User: The target is an HMG box domain-containing protein from Geotrichum candidum.

Target sequence: MLNFNARRSLISSFRSLVIGKPAAPAFSTSSPFALPKQAAASATKTKKPAKAKIVAKQPAKPKKPAKDPLKPKGRVTAYSFFLKAYAKEHNITKVTELGKAVGAAWKSMSPQERTKYEQLDREDKVRYEREREVYLKNKEATTPPKRSSPPYLYFFNENRNKILEANPGISFSDVAKRAGAQWRALSDSEKQPFVNLSKEAKVKYQQELEAFKQKQL

Starting nanobody, numbered sequentially along its chain: QVQLVESGGGLVQAGGSLRLSCAASGADFFILGMTWFRQAPGKEREFVAAVFWDDGLATYLPSVKGRFTISRDNAKNTVYLQMSSLKPEDTAVYYCGGAVVDDDDDGDPYYYWGQGTQVTVSS

Computed backbone of the complex, before any changes:
């Protein structure tokens, strides 16, 4: 029980399950992450957002995440060059057959033969580092700035550690509940420092967004 | 308005490794943190790991601590669960959950969870 300046202690009396600790009040009693026990609904055509504190309906079958087509191909090592050459020369397409044969051949390779693949390795390192440098510069130039946070998020991030220290083993969801309740109990003057942080971040965001838009021209 | 999509589950032998991903998409939301849960057949859902979004502070179920690592990528709104030294007991459907807020700034988070991804660890 937190009795810090009295009035906020009214929300602190939970005997919640300690995250990652055994033998405590059940996580399920305080879990906003609990899986809903709703009837299975086939919502294949739309996903409607909910502002309720309950979990939204599951979406239809998710698609595979898209690759970034501009990301350079990973670095190819000497062993990988040899593996590709060996597979091509022996017409081996099955991974299990390839692994055994290539591993043995690699271990027995003469220094002269190995030098060939080590040179390819060095050349590919140069290719990879150059392509990666270009990619990162372009990504930085084409990534819009992150939106500024609302005042509550500044409050949450500042106060969640205090809640964790005062309540060892408290669940994430109970931390969020307590932080939200504390925020709503604050006066406007008590909220003002966080409003100011949000306003400052918003000004900075707008400046960065304008600079970003000018670079895209 | 937020959608959570898990991926990376599958069949793996004991002692093996898997990496789960969960991407959050949508408009006008800010993540407070994300959580992995799991549910084995005939058992209650179990907390696995959680991460706070601003600094990556993580907490773990004791039985997975040292074997599993939760991490996040703020730019991609994605949480990861790197699982190693997997045991048959780790066989479950793994769900990602997220606590978010919107621009209303009322301190009441919205909670979302994904459809789950199956992890099967064979002996």
């Amino acid at each position: 029980m937190l009795n810090f300046n009295a009035r906020r202690s009214l929300i602190s009396s939970f005997r919640s399950l300690v995250i990652g600790k055994p033998a405590a009040p059940a996580f399920s009693t305080s879990s906003p992450f609990a899986l809903p026990k709703q009837a299975a609904a086939s919502a294949t055509k739309t996903k409607k957002p909910a502002k309720a504190k309950i979990v939204a309906k599951q979406p239809a079958k998710p698609k595979k995440p898209a690759k970034d087509p501009l990301k350079p191909k990973g670095r190819v090592t000497a062993y990988s060059f040899f593996l590709k050459a060996y597979a091509k020369e022996h017409n081996i397409t099955k991974v299990t057959e390839l692994g055994k044969a290539v591993g043995a051949a690699w271990k027995s390779m003469s220094p002269q033969e190995r030098t060939k693949y080590e040179q390819l390795d060095r050349e590919d390192k140069v290719r990879y580092e150059r392509e990666r440098e270009v990619y990162l510069k372009n990504k930085e130039a084409t990534t819009p700035p992150k939106r500024s946070s609302p005042p509550y998020l500044y409050f949450f991030n500042e106060n969640r550690n205090k809640i964790l220290e005062a309540n060892p083993g408290i669940s994430f969801s109970d931390v969020a509940k307590r932080a939200g309740a504390q925020w709503r109990a604050l006066s406007d003057s008590e909220k003002q420092p966080f409003v100011n942080l949000s306003k400052e971040a918003k000004v900075k965001y707008q400046q960065e967004l304008e600079a970003f838009k000018q670079k895209q021209l | 308005q937020v959608q959570l999509v898990e991926s990376g589950g599958g069949l793996v032998q004991a002692g093996g490794s898997l990496r789960l991903s969960c991407a959050a998409s949508g408009a006008d939301f800010f993540i407070l943190g994300m959580t992995w849960f799991r549910q084995a057949p005939g058992k209650e859902r179990e907390f696995v790991a959680a991460v706070f979004w601003d600094d990556g502070l993580a907490t773990y179920l004791p039985s997975v601590k040292g074997r599993f690592t939760i991490s996040r990528d703020n730019a991609k709104n994605t949480v990861y669960l790197q699982m190693s030294s997997l045991k048959p007991e780790d066989t479950a459907v793994y769900y990602c959950g997220g606590a978010v807020v919107d621009d209303d700034d009322d301190g009441d988070p919205y909670y979302y969870w994904g459809q789950g991804t199956q992890v099967t660890v064979s002996s």

All structures and changes in binding here come from computation, not measurement.

If F52L+D54N+Y110N goes into the binder, is the predicted complex more or less stable?

Expert: Much less stable, and the model cannot place the variant with confidence. In CDR2 of the starting design, our reference, F52 rests against target F156, R160, L164, F172 and V175, while D54 forms a salt bridge with R160. Leucine offers that largely hydrophobic patch less surface, and asparagine removes the charge, so either could contribute. Binder Y110 has no consistent contact to lose.

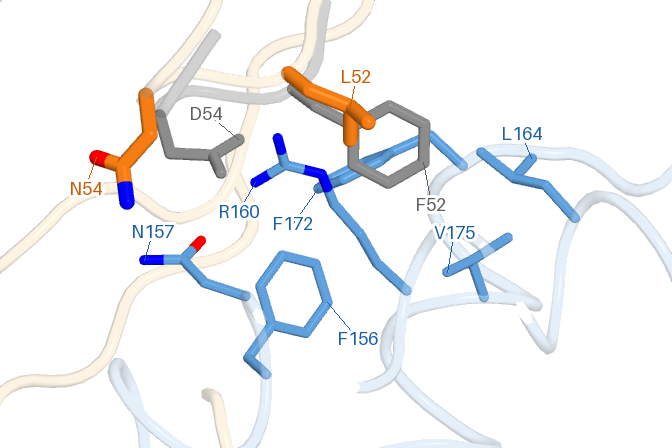
F52L and D54N near target F156, N157, R160 and F172, with old side chains gray, new ones orange and target residues blue. Throughout, dashed lines are the polar contacts of just the one model drawn; the description keeps to bonds found in a majority of the models.

User: Which way does the predicted affinity move with F52W+D102G?

Expert: It stays about level, so the reference stands. The binder adopts a different pose, but W52 still meets target F156, R160, F172 and V175, missing only L164. The patch seems to accept a larger aromatic ring. In CDR3, position 102 only grazes target P150 as either residue.

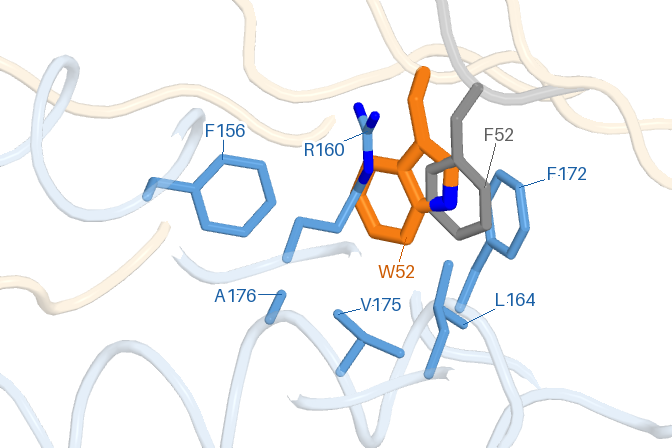
F52W among target F156, R160, L164, F172 and V175.

User: Is the computed effect of F52V+D103T+D108T on affinity enhancing, neutral or detrimental?

Expert: Strongly detrimental, with no reliable pose. Valine is probably too short to cover the patch around target F156 and F172. The threonines also remove the charges that pair binder D103 with target R147 and binder D108 with target R184, so the loss cannot be pinned on one swap.

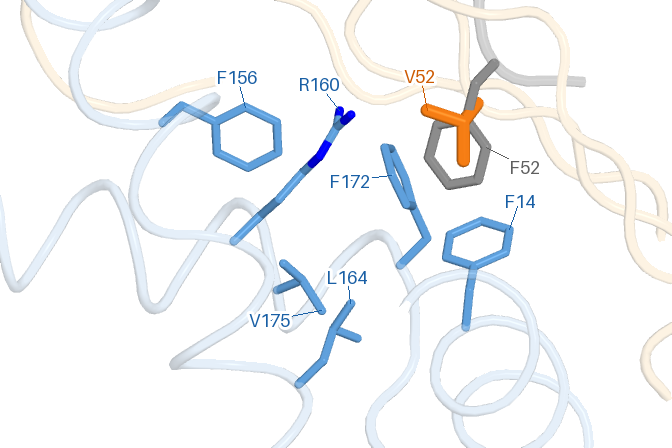
F52V beside target F156, L164, F172 and V175.

User: Would G98Y+G107F+Y111L make the modelled complex more or less stable?

Expert: Less stable, and its placement is uncertain. All three swaps lie in CDR3. In the reference, G98 has no regular partner, G107 hydrogen-bonds through its backbone to target R184, and Y111 lies against target P32 and F33. Replacing glycines with bulky rings may crowd the loop or restrict its shape.

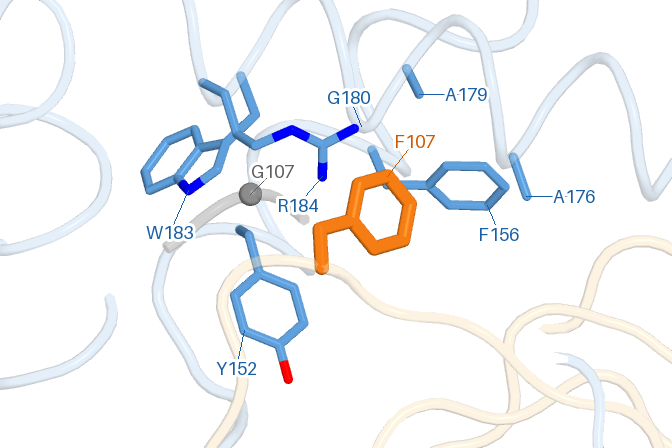
G107F near target Y152, G180, W183 and R184.

User: Where does G97P+Y111F take the predicted affinity?

Expert: Essentially nowhere, and the pair is not kept. Binder position 97 stays without a lasting contact. As the pose shifts, the ring at 111 trades target P32 and F33 for S173, A176 and K177. Binder P109 also reaches A176 and K177, and binder N74 gains a backbone hydrogen bond to target K146. These gains may simply offset the loss.

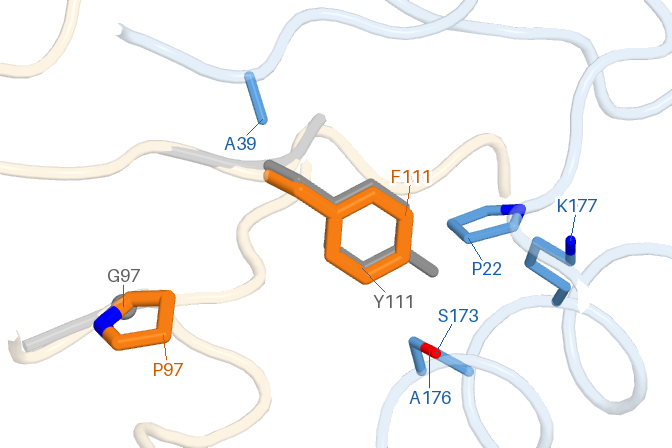
Y111F and G97P with target S173, A176 and K177, the old binder laid onto the new pose.

User: How would you classify the predicted effect of L32Q+F52R+Y110Q?

Expert: Highly detrimental, leaving no trustworthy pose. Binder L32, in CDR1, and F52 both touch target F156, and both become polar. Arginine would also bring a positive charge close to target R160. Those are plausible causes, since binder Y110 has no stable partner.

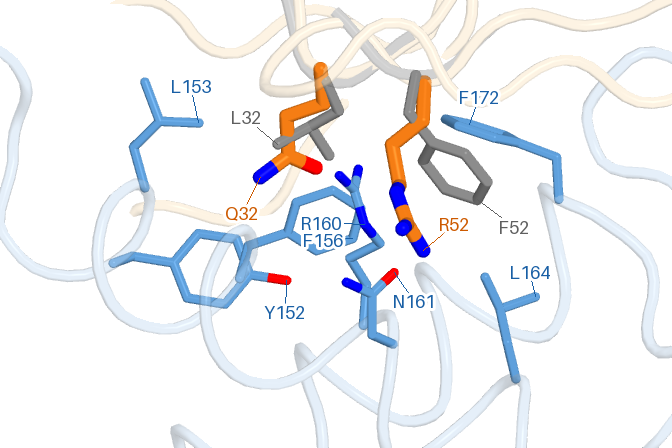
L32Q and F52R near target F156, R160 and F172, the variant laid onto the earlier design's pose.

User: With F30L+D102N, does the computed complex gain or lose stability?

Expert: It loses a great deal, and no dependable pose emerges. Binder F30, in CDR1, spreads across the target loop from R147 to P150 and onto L153, a surface that leucine may cover poorly. Binder D102 only brushes P150, and glycine was tolerated there in step 2, so F30L is the likelier cause.

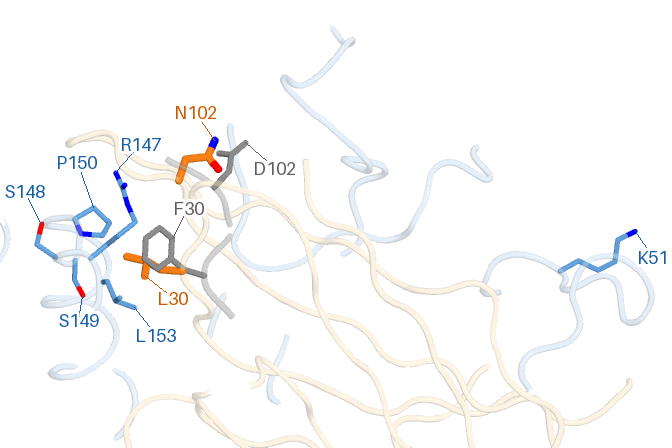
F30L and D102N with target R147, S148, S149, P150 and L153.

User: In which direction does F52W+D54S+D108N move the expected affinity?

Expert: Upward, and this becomes the reference. W52 covers target F156, R160, F172 and V175. S54 gives up the salt bridge to target R160 but hydrogen-bonds to N157, and N108 holds target R184 by a hydrogen bond instead of a salt bridge.

The pose shifts, bringing binder T35 and A50 onto target F172 and binder N74 to target K146, while binder D103 loses its bridge to target R147. F52W brought no gain with D102G, so the neutral polar swaps may matter, although none is tested alone.

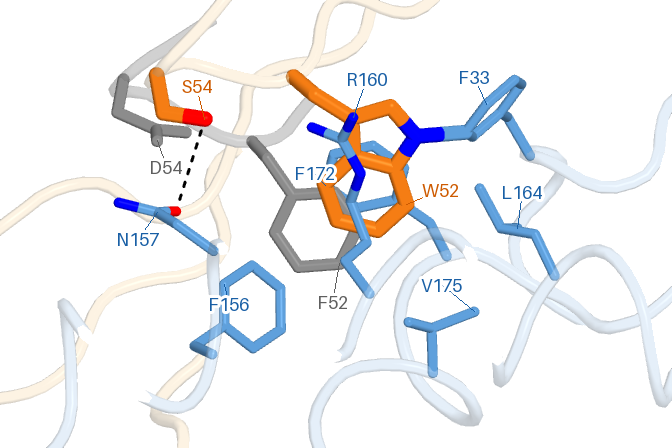
F52W and D54S with target F156, N157, R160, F172 and V175.

User: Is D55N+Y112W predicted to be enhancing, neutral or detrimental?

Expert: Severely detrimental. Binder D55 forms a salt bridge with target R160, which N55 hardly reaches, and binder position 112 has no persistent contact either way. In the shifted pose, binder S54 hydrogen-bonds to R160 and D103 regains target R147, but binder T35 and N74 lose their holds on target F172 and K146. With D54 already gone, removing the remaining acid beside R160 may be costly.

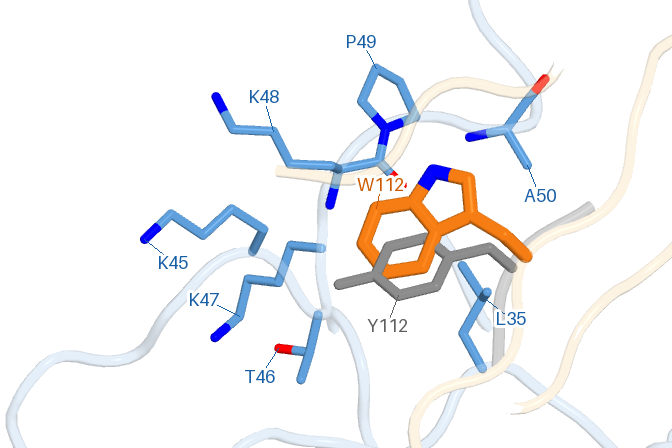
Y112W with target L35 and the stretch from K45 to A50.

User: If the binder takes W52T+D104Y+G107D, is the predicted complex more or less stable?

Expert: Far less stable, with no convincing placement. Threonine removes the ring that covers target F156 and F172. Binder G107 lies just within reach of target Y152, G180 and W183, where a charged side chain may fit badly. Binder D104 only skims target R8, so it has little contact to lose.

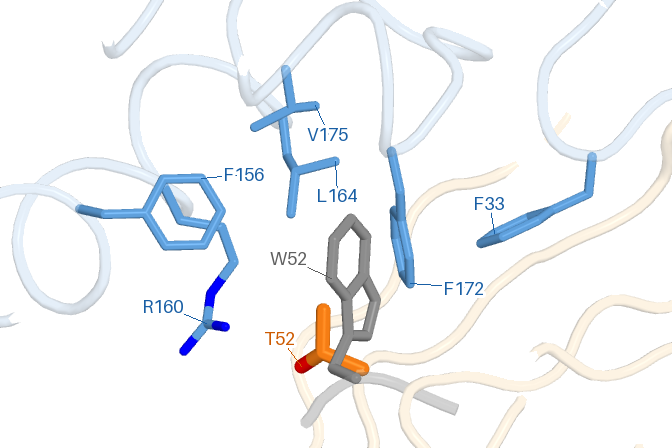
W52T near target F156, R160, L164, F172 and V175.

User: Does the computed affinity rise or fall with F30V+W52V+A99I?

Expert: It falls steeply, and the pose is unresolved. The binder loses both the ring against the target's R147 to P150 loop and the ring on the F156 patch, which probably leaves too little packing. Binder A99 touches target F172, but the effect of enlarging it cannot be separated out here.

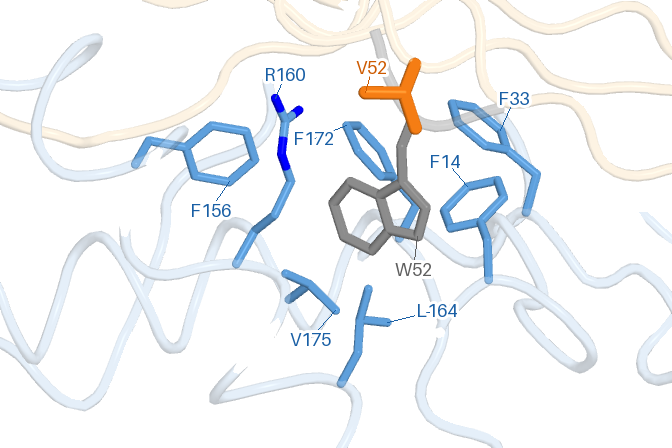
W52V beside target F156, R160, F172 and V175.

User: How does A99I+D106S+Y111D classify for predicted affinity?

Expert: Enhancing, and it is carried forward as the reference. I99 keeps target F172 and extends to S173, so isoleucine here was probably not the problem in step 11. S106 preserves the backbone hydrogen bond to target R184, which needs no acidic side chain. D111 hydrogen-bonds to target S173 in place of the tyrosine's packing and backbone bond.

With a shift in pose, binder P109 gains target K177, while binder T35 and S54 stop packing against target F172 and N157. The credit belongs to the set.

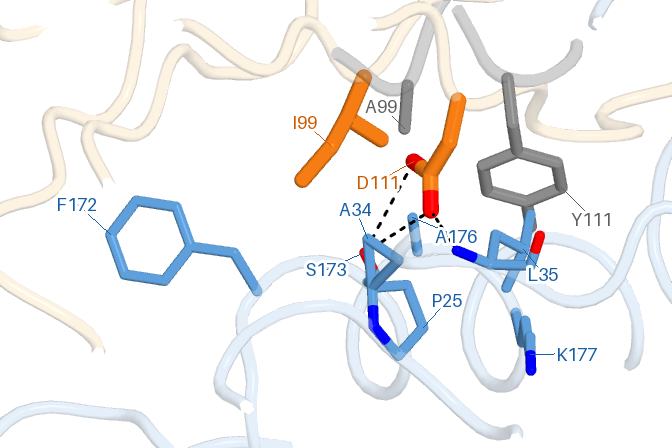
Y111D and A99I with target F172, S173, A176 and K177.

User: Would S106N+G107K+P109L leave the modelled complex more or less stable?

Expert: Much less stable. N106 touches target P150 instead of bonding to R184, K107 finds no steady partner, and L109 reaches target L10 and Y152, keeping A176 but not K177. As the pose shifts, binder D105 loses target P151 and its hydrogen bond to the Y152 backbone, and binder W52 loses target L164. The CDR3 loop appears to be unseated, which extra contact at binder F30 does not repay.

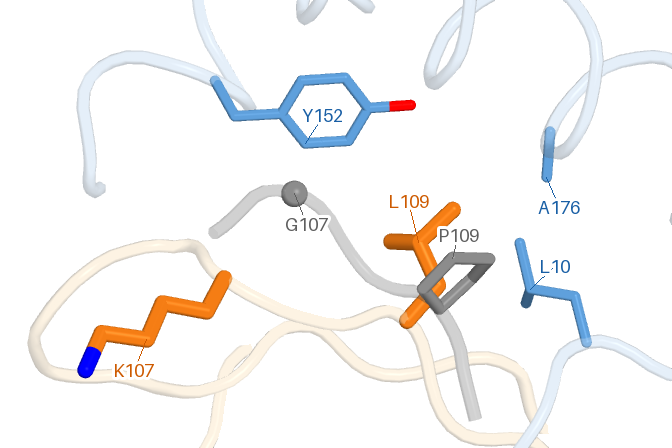
P109L and G107K with target L10, Y152 and A176, the old binder laid onto the new pose.

User: Which way does G107L+Y110D send the predicted affinity?

Expert: Sharply downward. L107 does nestle against target Y152, F156, A179, G180 and W183 and bonds to R184 through its backbone, and D110 forms a salt bridge with target K51. But the pose shifts, binder D105 again loses target P151 and Y152, and binder S106 loses its backbone bond to R184. A side chain at 107 may displace neighbors whose contacts are worth more than its own.

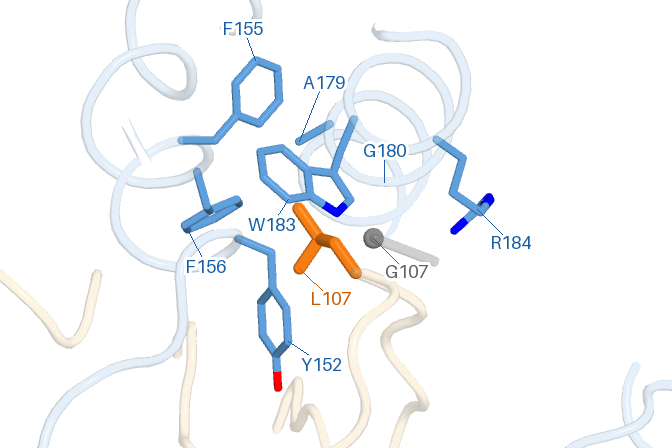
G107L among target Y152, F156, A179, G180, W183 and R184.

User: Is the expected effect of G33A+P109S enhancing, neutral or detrimental?

Expert: Enhancing, making this the new reference. In CDR1, A33 puts a methyl group against target F172, where glycine had no consistent contact, and the shifted pose brings binder T59 onto that ring too. S109 only grazes target A176 and K177, which proline pressed against. Fuller burial of F172 is a plausible reason, though serine might also let CDR3 relax.

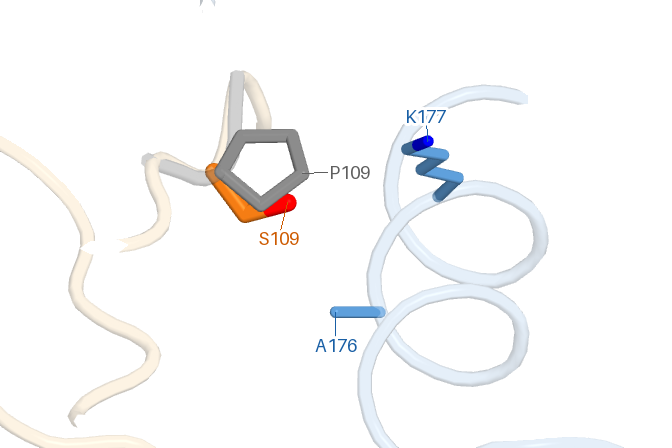
P109S beside target A176 and K177, the old binder laid onto the new pose.

User: If D103P+S106F+G107V goes in, is the computed complex more or less stable?

Expert: Far less stable. P103 gives up the salt bridge to target R147. F106 lies against target Y152 and W183 instead of bonding to R184, while V107 keeps its backbone bond to R184 and adds packing there and on W183. In the shifted pose, binder D105 loses its hold on target P151, Y152 and W183. Added hydrophobic bulk seems a poor substitute for those polar contacts.

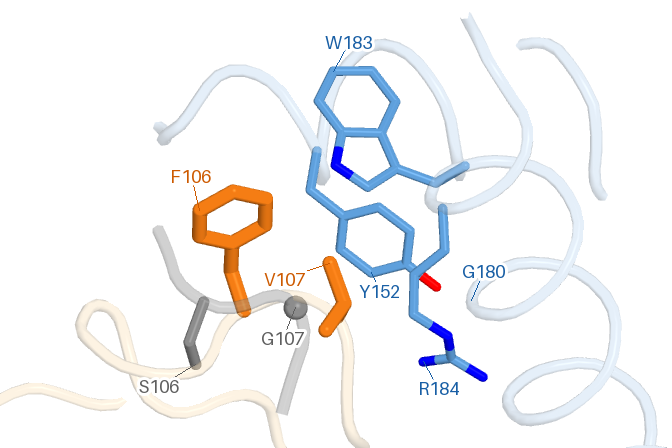
G107V and S106F with target Y152, G180, W183 and R184.

User: In which direction does the predicted affinity go with F30Y+D55Y+V101I?

Expert: Downward, and the binder takes a different pose. Y30 hydrogen-bonds to target R147 and the S148 backbone while still touching P150 and L153, and I101 adds target L153 to its contact with Y152. Y55, however, only leans on target R160, without a salt bridge. That lost charge pairing is a reasonable suspect, as in step 9.

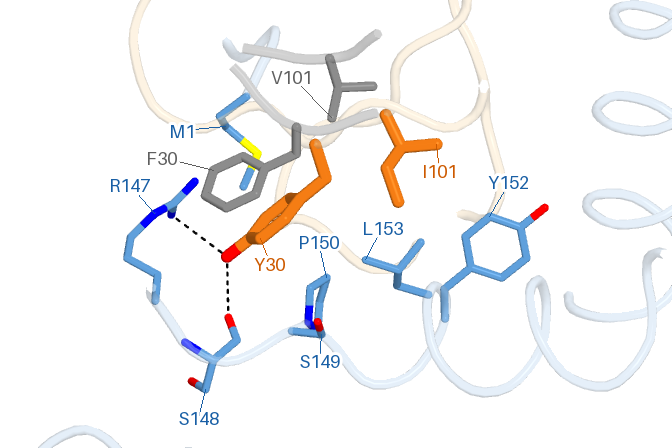
F30Y and V101I with target R147, S148, P150, Y152 and L153.

User: How would you class L32M+A50L+D105W for modelled affinity?

Expert: Detrimental. M32 reaches target Y152 and A176 as well as F156, and L50 stays on target F172. The pose shifts, and binder F47 gains F172 as binder A33 loses it. W105 touches target P150 and P151 and keeps the backbone bond to W183, but loses the packing on W183 and the aspartate's hydrogen bond to the Y152 backbone. That loss, or crowding around F172, could explain the decline.

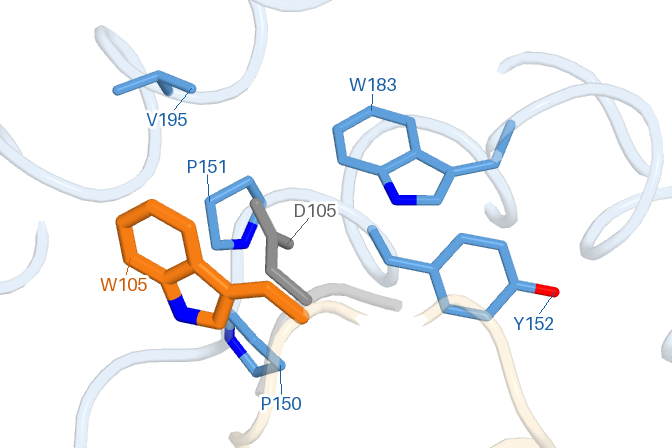
D105W near target P150, P151, Y152 and W183.

User: Which design is best overall, and what does this target want from a binder?

Expert: The reference from step 15, carrying G33A+F52W+D54S+A99I+D106S+D108N+P109S+Y111D. It is predicted to bind far better than the start, with a confidently modelled interface.

Its sequence is: QVQLVESGGGLVQAGGSLRLSCAASGADFFILAMTWFRQAPGKEREFVAAVWWSDGLATYLPSVKGRFTISRDNAKNTVYLQMSSLKPEDTAVYYCGGIVVDDDDSGNSYDYWGQGTQVTVSS

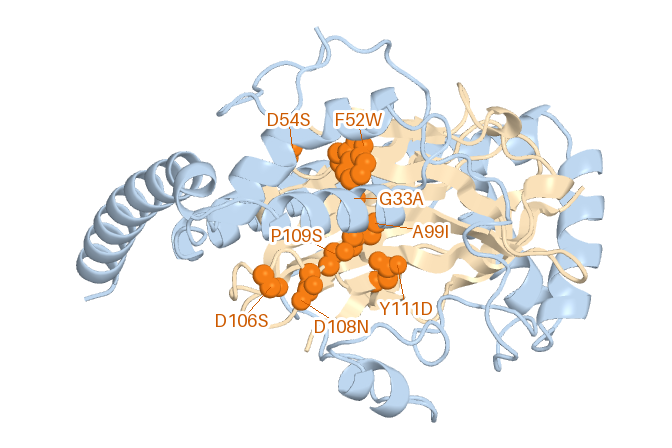
The whole final complex, with the target pale blue, the binder pale orange and side chains that differ from the start as orange spheres.

Since the swaps come in groups, preferences at single positions are inferences. The predictions favor aromatic rings at binder position 52, against target F156, R160 and F172, and at 30, against the R147 to P150 loop. Around F172 they favor binder A33, A50 and I99, with binder L32 on F156.

They favor aspartate at binder 55 for target R160 and at 105 for the target Y152 backbone, while binder D28 and D103 pair with target R147. Elsewhere, compact polar residues suit: binder S54 for target N157, S106 and N108 for target R184, and D111 for target S173.

They argue against non-aromatic residues at binder 30 or 52, removing the acid at 55 or 105, and replacing G107. Every variant with a side chain at 107 is predicted to bind less well, even when it makes new contacts.